The target, an AsnC family transcriptional regulator from Bacillota (possibly a single domain): MQPLDSIDLAIVKTLQENARSSYQDIATQVGVSRVTINERIRKLIENGVIEGFHARINAQRIGYQVTAIVGLTTVQGCEAYRTTKELQQIVEVEEVHVVTGRYDYLVKVRAQDNEDLLHILFNKIDQVYGFQRAETMMVLSSPIEKCGIDIQQILNNSQAVIKE

The starting design, a 76-residue minibinder: MNKEELLELVRDWREQIKKRKHFSEKQKEHLDSMIESLVDYARDNLGLPDSEIKEMFKEIIEDFPDILEEIKKKLQ

Predicted structure:
């Protein structure tokens, strides 16, 4: 994979700040043609640097007031893909991470309230392939939830790395 | 979270556990572990003395002694 040049990084930075920026506005800010911006964004998408464009939804404002992280342990020898496939079927599961340490998975859950959380834990998560044990950590606040690493902050801290 | 918010959370969990008729042994262990993490938060993050923690969790332990066995031992 070719390293990102200064034009690529400026595009990613601009879109990270406002994904609805027009290609013309980006071109003006970066100092290149709109055709160049269009070609670079196409390549950034094709190469997987830009994974897509999606709305970020505030779960609490649509009635999902409770967040929990579930440390999940499965029986020895279970295939992770089967467990993760079953976890994927649970609509309230937002993230699944396969981890090292005392758990095999960390599962982020959004629930409407604690009654709903209890139902999700005992009727859905506890039923997945290979389930052995779960420990639930109630999320008391989420003061940082980003869509990704702040490219501007990285540029400020590591300018020599980004030179062409 | 502050002490009052934690107390509200404990009271809400007390109500949710009370509504459910039956728990498997694994479910009891899960609840015990989850409530224990709230006890730990009260002690380690809020710095509450043991007497205040005991009072905060008194009713949930009294209502569910067979579920919260480890917490009951921890707080005696």
């Amino acid at each position: 994979m070719q390293p990102l040049d200064s034009i690529d990084l400026a595009i990613v930075k601009t879109l990270q700040e406002n994904a609805r920026s027009s290609y013309q506005d980006i071109a003006t800010q970066v100092g290149v043609s709109r055709v160049t911006i269009n070609e670079r964004i196409r390549k950034l998408i094709e190469n997987g640097v830009i994974e897509g464009f999606h709305a970020r939804i505030n779960a609490q404002r649509i009635g999902y007031q409770v967040t929990a992280i579930v440390g999940l342990t499965t029986v020895q020898g279970c295939e992770a893909y089967r467990t993760t496939k079953e976890l994927q079927q649970i609509v309230e599961v937002e993230e699944v991470h396969v981890v090292t340490g005392r758990y095999d998975y960390l599962v982020k859950v959004r629930a409407q309230d604690n009654e709903d959380l209890l139902h999700i834990l005992f009727n859905k998560i506890d039923q997945v392939y290979g389930f052995q044990r779960a420990e639930t950590m109630m999320v008391l606040s989420s003061p940082i939830e980003k869509c990704g690493i702040d490219i501007q902050q990285i540029l400020n801290n590591s300018q020599a790395v980004i030179k062409e | 979270m502050n002490k009052e918010e934690l107390l509200e959370l404990v009271r809400d969990w007390r109500e949710q556990i009370k509504k459910r008729k039956h728990f498997s042994e694994k479910q009891k262990e899960h609840l015990d572990s989850m409530i224990e993490s709230l006890v730990d938060y009260a002690r380690d993050n809020l710095g509450l003395p043991d007497s205040e923690i005991k009072e905060m969790f008194k009713e949930i332990i009294e209502d569910f002694p067979d579920i919260l066995e480890e917490i009951k031992k921890k707080l005696q």

The site pairs a helical stretch of the target, carrying polar Asn114 and Glu115 and hydrophobic Leu118 and Phe122, with a strand that includes Arg133 through Met138. Target Phe131 and Leu140 lie in flanking loops. The binder meets this surface mainly through helix 1, helix 2 and the loop between them.

All structures and outcomes here are computed rather than measured, with binding changes reflecting how a prediction rates each variant's interface. Each variant is built on the best design so far, called the parent sequence.

## Variant 1: Asp12His + Ser33Ile

On binder helix 1, Asp12 hydrogen bonds to target Asn114, while Ser33 on helix 2 grazes target Glu135. Replacing both is predicted to be strongly deleterious. The binder has no reliable placement, so its new contacts are unknown. A lost hydrogen bond or crowding by the branched isoleucine could be responsible.

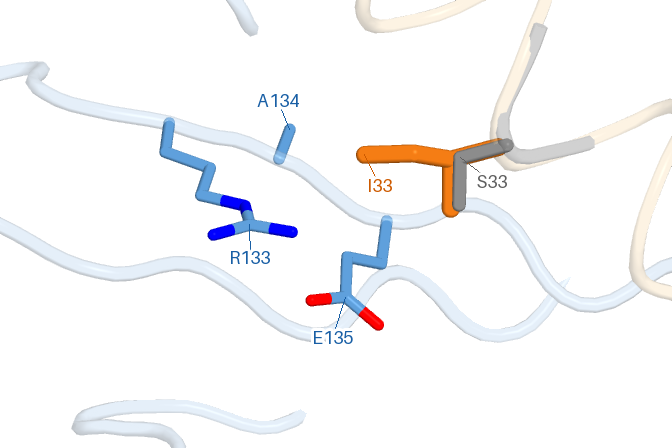
Ser33Ile, with the old side chain in gray, the new one in orange, and target Arg133, Ala134 and Glu135 in blue. Only one of the repeated predictions is pictured each time, with dashes for its possible hydrogen bonds; the text goes by what most predictions agree on, which may be fewer bonds.

## Variant 2: Lys19Thr + Ser33Gly

Binder Lys19, on helix 1, forms a salt bridge with target Glu115, and Ser33 sits at the fringe of target Glu135. These edits are predicted to be deleterious. Neither replacement holds a steady contact. Threonine gives up the charge pair, and flexible glycine may also loosen helix 2.

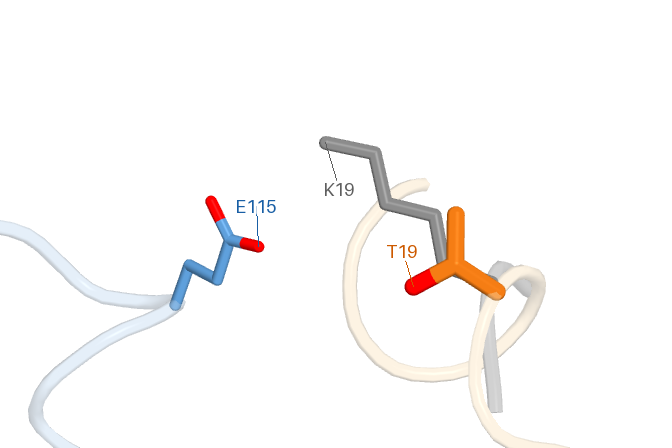
Lys19Thr beside target Glu115.

## Variant 3: Met1Trp + Asp12Leu

Met1, at the binder's tip, rests on target Leu140, and Asp12 bonds to target Asn114. The predicted effect is deleterious. Trp1 keeps the Leu140 contact and adds a hydrogen bond to its backbone, but Leu12 hardly reaches Asn114. Losing that polar pairing may outweigh anything tryptophan offers.

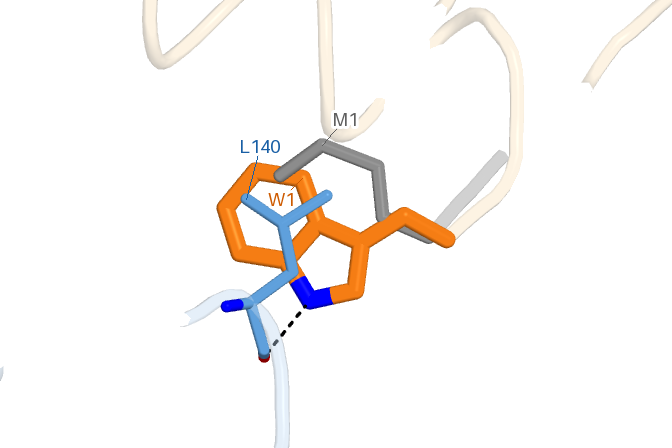
Met1Trp next to target Leu140.

## Variant 4: Trp13Leu + Asp40Asn

From binder helix 1, Trp13 spreads across target Asn114, Leu117, Leu118 and Met138. Asp40, on helix 2, has no consistent target partner. The combination is predicted to be deleterious. Leu13 reaches only Asn114, and Asn40 stays unengaged, so the likely cost is hydrophobic packing lost with nothing gained in return.

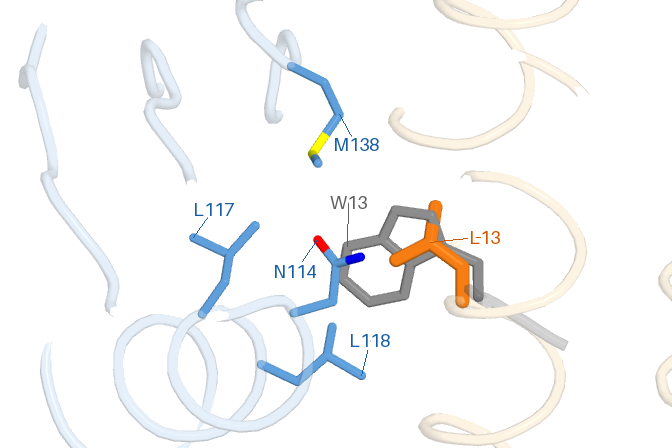
Trp13Leu among target Asn114, Leu117, Leu118 and Met138.

## Variant 5: Lys26Leu + Leu31Phe

Both edits fall on binder helix 2, where Lys26 lies against target Phe131 and Leu31 against target Phe122. Together they are predicted to be deleterious. Leu26 retains Phe131, but Phe31 makes no lasting contact, perhaps because its ring fits less easily than leucine. New contacts from binder Gln16 to target Leu118, and from binder Ser33 to target Glu135 and Thr136, apparently do not compensate.

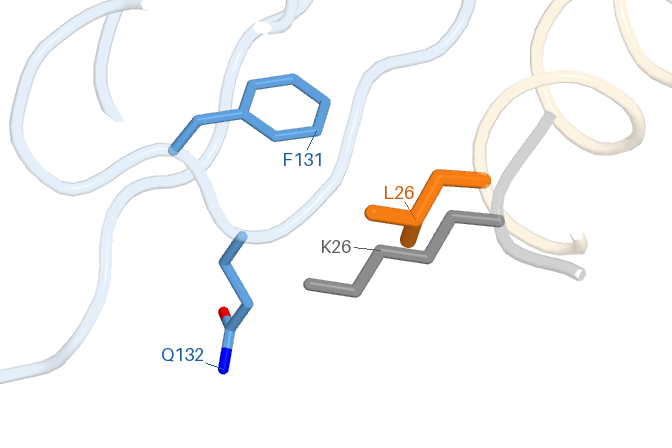
Lys26Leu with target Phe131 and Gln132.

## Variant 6: Asp12Arg + Phe23Ala

This variant reverses the charge of Asp12, the partner of target Asn114, and trims binder loop residue Phe23, which touches target Phe122. The prediction is strongly deleterious, and no dependable binding arrangement emerges. Disturbing a polar contact and an aromatic one at once may leave too little to position the binder.

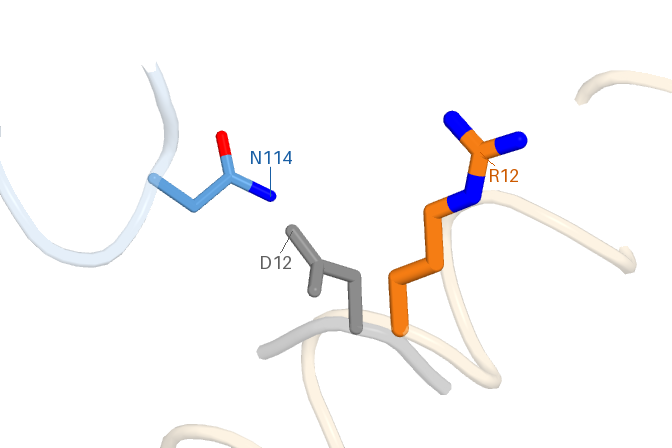
Asp12Arg near target Asn114.

## Variant 7: Leu9Gln + Leu38Tyr

Leu9 on binder helix 1 only brushes target Asn114, Met138 and Leu140, and Leu38 on helix 2 has no steady target contact. The pair is predicted to be beneficial, and both edits enter the parent sequence. Gln9 hydrogen bonds to Asn114, while Tyr38 settles against Met138. Longer side chains seem to close gaps here, though either edit could account for the gain.

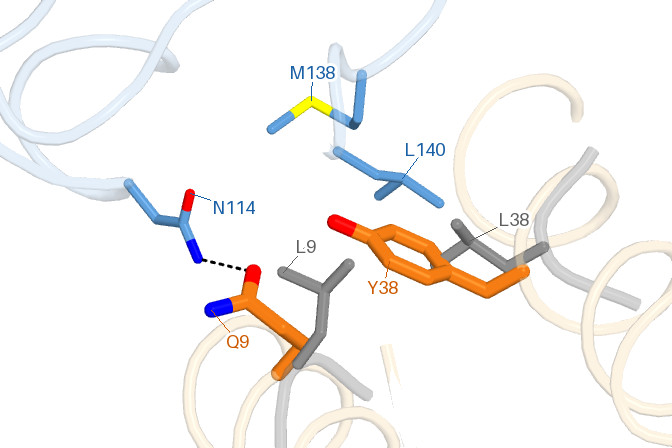
Leu9Gln + Leu38Tyr with target Asn114, Met138 and Leu140.

## Variant 8: Lys26Tyr + His30Ile

Binder Lys26 now touches target Phe131 and Gln132. One turn along helix 2, His30 nestles among target Leu121, Phe122, Ala134 and Glu135 and hydrogen bonds to Thr136. Changing them is predicted to be deleterious. Tyr26 keeps Phe131, Ile30 keeps only Phe122 and Ala134, and binder Arg20 leaves target Leu118. Isoleucine's inability to supply histidine's hydrogen bond may contribute.

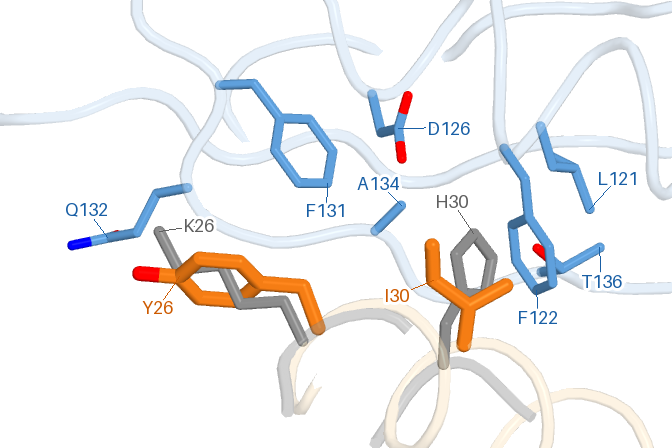
Lys26Tyr + His30Ile with target residues including Phe122, Phe131, Ala134 and Thr136.

## Variant 9: Trp13Leu + His30Met

Two well-connected binder residues change: Trp13, which spans target Asn114, Leu117, Leu118 and Met138, and His30, which links target Phe122 and Thr136. The result is predicted to be deleterious. Leu13 touches only Asn114, Met30 only Phe122 and Ala134, and binder Arg20 again loses Leu118. Thinner contact on both helices is the probable cause.

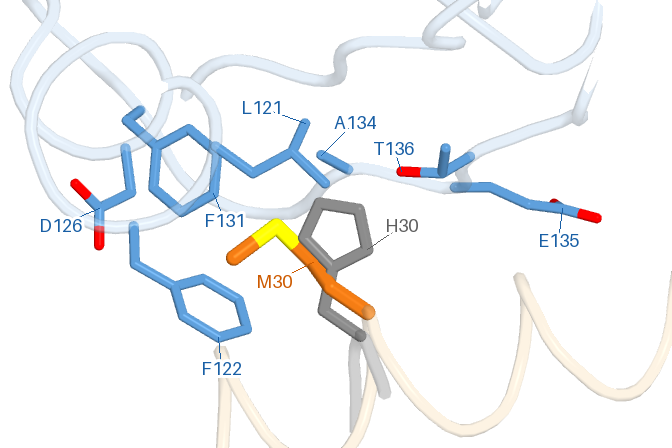
His30Met amid target Leu121, Phe122, Ala134, Thr136 and their neighbors.

## Variant 10: Gln16Lys + Lys26Trp

Gln16 on binder helix 1 lies against target Asn114 and Glu115, and Lys26 against target Phe131 and Gln132. This variant is predicted to be deleterious. Lys16 keeps only Glu115, without forming a salt bridge, while Trp26 covers target Phe122, Asp126 and Phe131. With both gains and losses, the contacts offer no clear explanation.

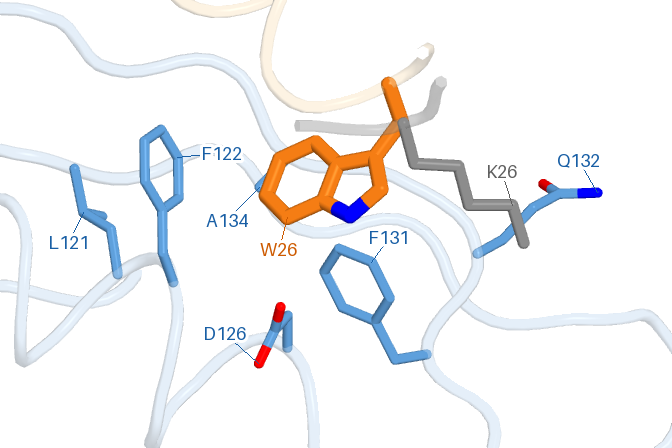
Lys26Trp facing target residues including Phe122, Asp126 and Phe131.

## Variant 11: Asp12Leu + Trp13Gln

Binder Asp12 bonds to target Asn114, and its neighbor Trp13 covers the hydrophobic patch around target Leu118. Editing both is predicted to be strongly deleterious, leaving the binder's position uncertain. The chemistry is plausibly mismatched twice, with a greasy side chain replacing a hydrogen bond partner and a polar one replacing hydrophobic cover.

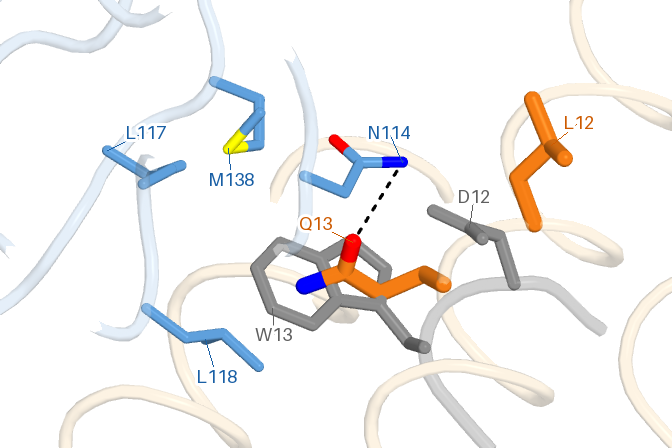
Asp12Leu + Trp13Gln with target Asn114, Leu117, Leu118 and Met138.

## Variant 12: Arg20Leu + His30Tyr

Arg20, in the binder's loop, leans on target Leu118, while His30 sits by target Phe122 and bonds to Thr136. The predicted effect is strongly deleterious, with no trustworthy complex to inspect. Tyrosine may be too large for histidine's niche, although the shorter side chain at position 20 could also matter.

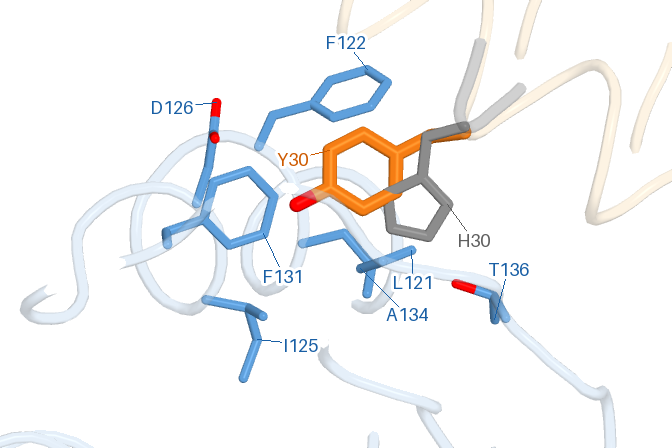
His30Tyr and nearby target residues, including Leu121, Phe122, Ala134 and Thr136.

## Variant 13: Arg20Met + Tyr41Val

Binder Arg20 contacts target Leu118, and Tyr41, far along helix 2, rests on target Leu140. These replacements are predicted to be strongly deleterious. The binder finds no well-defined position. Valine is short and poorly suited to helices, so it may weaken the Leu140 end of the interface, but its effect cannot be separated from methionine's.

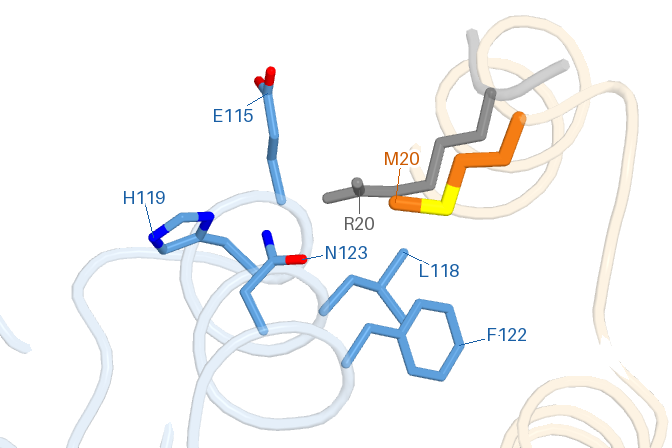
Arg20Met with target Glu115, Leu118, His119, Phe122 and Asn123.

## Variant 14: Lys26Arg + Leu31Phe

On binder helix 2, Lys26 meets target Phe131 and Gln132, and Leu31 meets target Phe122. The edits are predicted to be deleterious. Arg26 keeps Phe131 and bonds to the backbone of target Asp126, Phe31 touches target Leu118 and Phe122, and helix 2 gains polar links to target Arg133 and Thr136. However, binder Gln16 loses target Asn114, and binder Phe23 loses Phe122. The contacts do not readily explain the outcome, though the larger ring may shift how the binder sits.

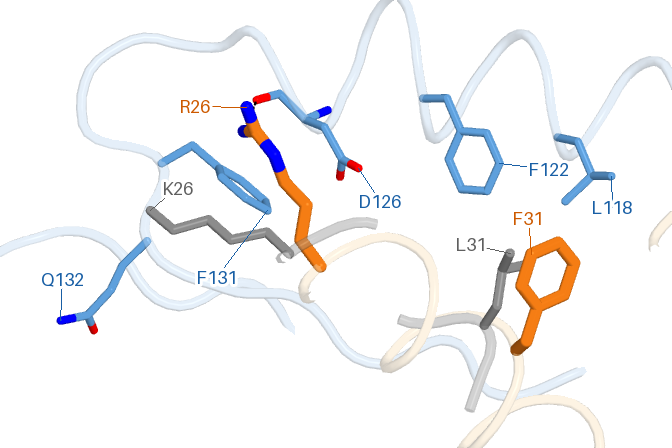
Lys26Arg + Leu31Phe with target Leu118, Phe122, Asp126, Phe131 and Gln132.

## Variant 15: Trp13Leu + Glu29Asp

Binder Trp13 covers target Asn114, Leu117, Leu118 and Met138, while Glu29 on helix 2 just skims target Arg133. This pairing is predicted to be beneficial and joins the parent sequence.

Leu13 keeps Asn114 and Leu118, and Asp29 forms a salt bridge with Arg133. Binder Ser33 and Met34 hydrogen bond to the backbone of target Thr136, and Met34 also reaches Leu118. Meanwhile, binder Gln9 loses its hydrogen bond and Lys19 its salt bridge.

Trp13Leu appears in two earlier variants predicted to be deleterious, so context seems to matter. Asp29 may outweigh the cost of leucine, or the two smaller residues may together let helix 2 settle against the target strand.

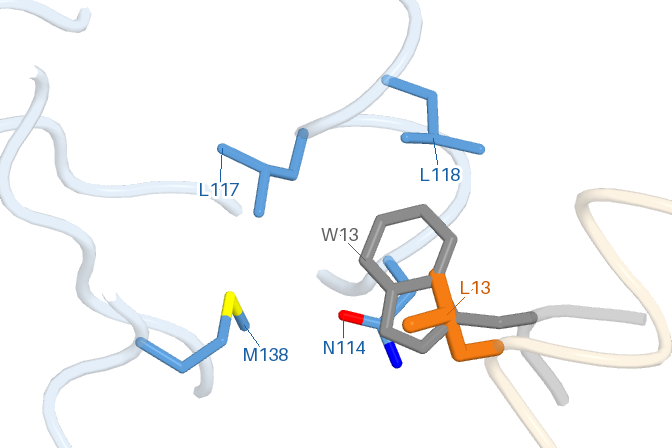
Trp13Leu beside target Asn114, Leu117, Leu118 and Met138.

## Variant 16: Arg20Tyr + Gln27Met

In the current parent sequence, loop residue Arg20 and helix 2 residue Gln27 both touch target Phe122. Replacing them is predicted to be beneficial, and both edits are kept. Tyr20 spans target Leu118 and Phe122, and Met27 lies against Phe122. Binder Lys19 regains its salt bridge to target Glu115, while binder Phe23 leaves Phe122. Less polar side chains probably suit this hydrophobic patch, though neither edit is tested alone.

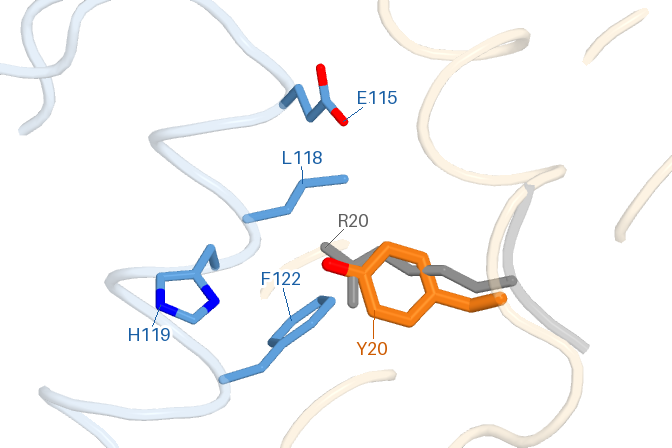
Arg20Tyr with target Glu115, Leu118, His119 and Phe122.

## What this target wants

The best design carries Leu9Gln + Trp13Leu + Arg20Tyr + Gln27Met + Glu29Asp + Leu38Tyr. It has a confidently modelled interface and is predicted to bind far better than the start.

Its sequence is: MNKEELLEQVRDLREQIKKYKHFSEKMKDHLDSMIESYVDYARDNLGLPDSEIKEMFKEIIEDFPDILEEIKKKLQ

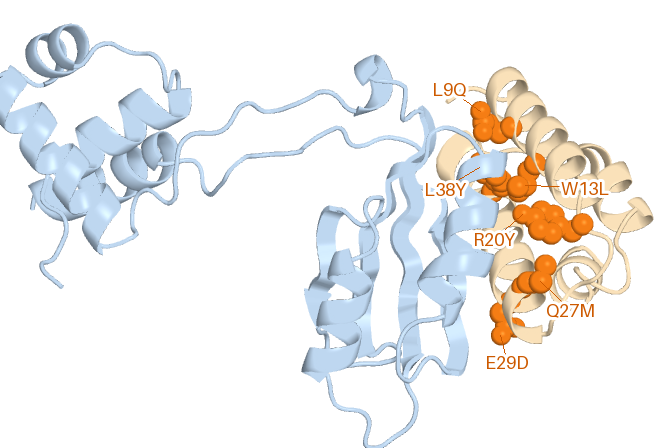
The final complex, with the target in pale blue, the binder in pale orange and side chains that differ from the start as orange spheres.

The predictions favor hydrophobic cover over target Leu118 and Phe122, supplied by binder Leu13, Tyr20, Met27, Leu31 and Met34. Further along, the rings of binder Tyr38 and Tyr41 cover the patch formed by target Met138 and Leu140.

Around this packing, they favor well-matched polar groups. On helix 1, Asp12 pairs with target Asn114 and positively charged Lys19 with target Glu115. On helix 2, His30 combines compact packing with hydrogen bonds to target Asp126 and Thr136, while small Ser33 and Ser37 bond to the target strand's backbone. Asp29 arrives with a salt bridge to target Arg133, although that link is not among the final design's main contacts.

Because every variant changes two residues, the warnings are tentative. The predictions argue against replacing binder Asp12, His30 or Ser33, enlarging Leu31 to phenylalanine, shrinking Phe23 or Tyr41, or making position 13 polar, and no variant that replaces Lys26 comes out ahead. They favor side chains whose size and polarity fit the facing patch, and extra contacts alone do not ensure better predicted binding.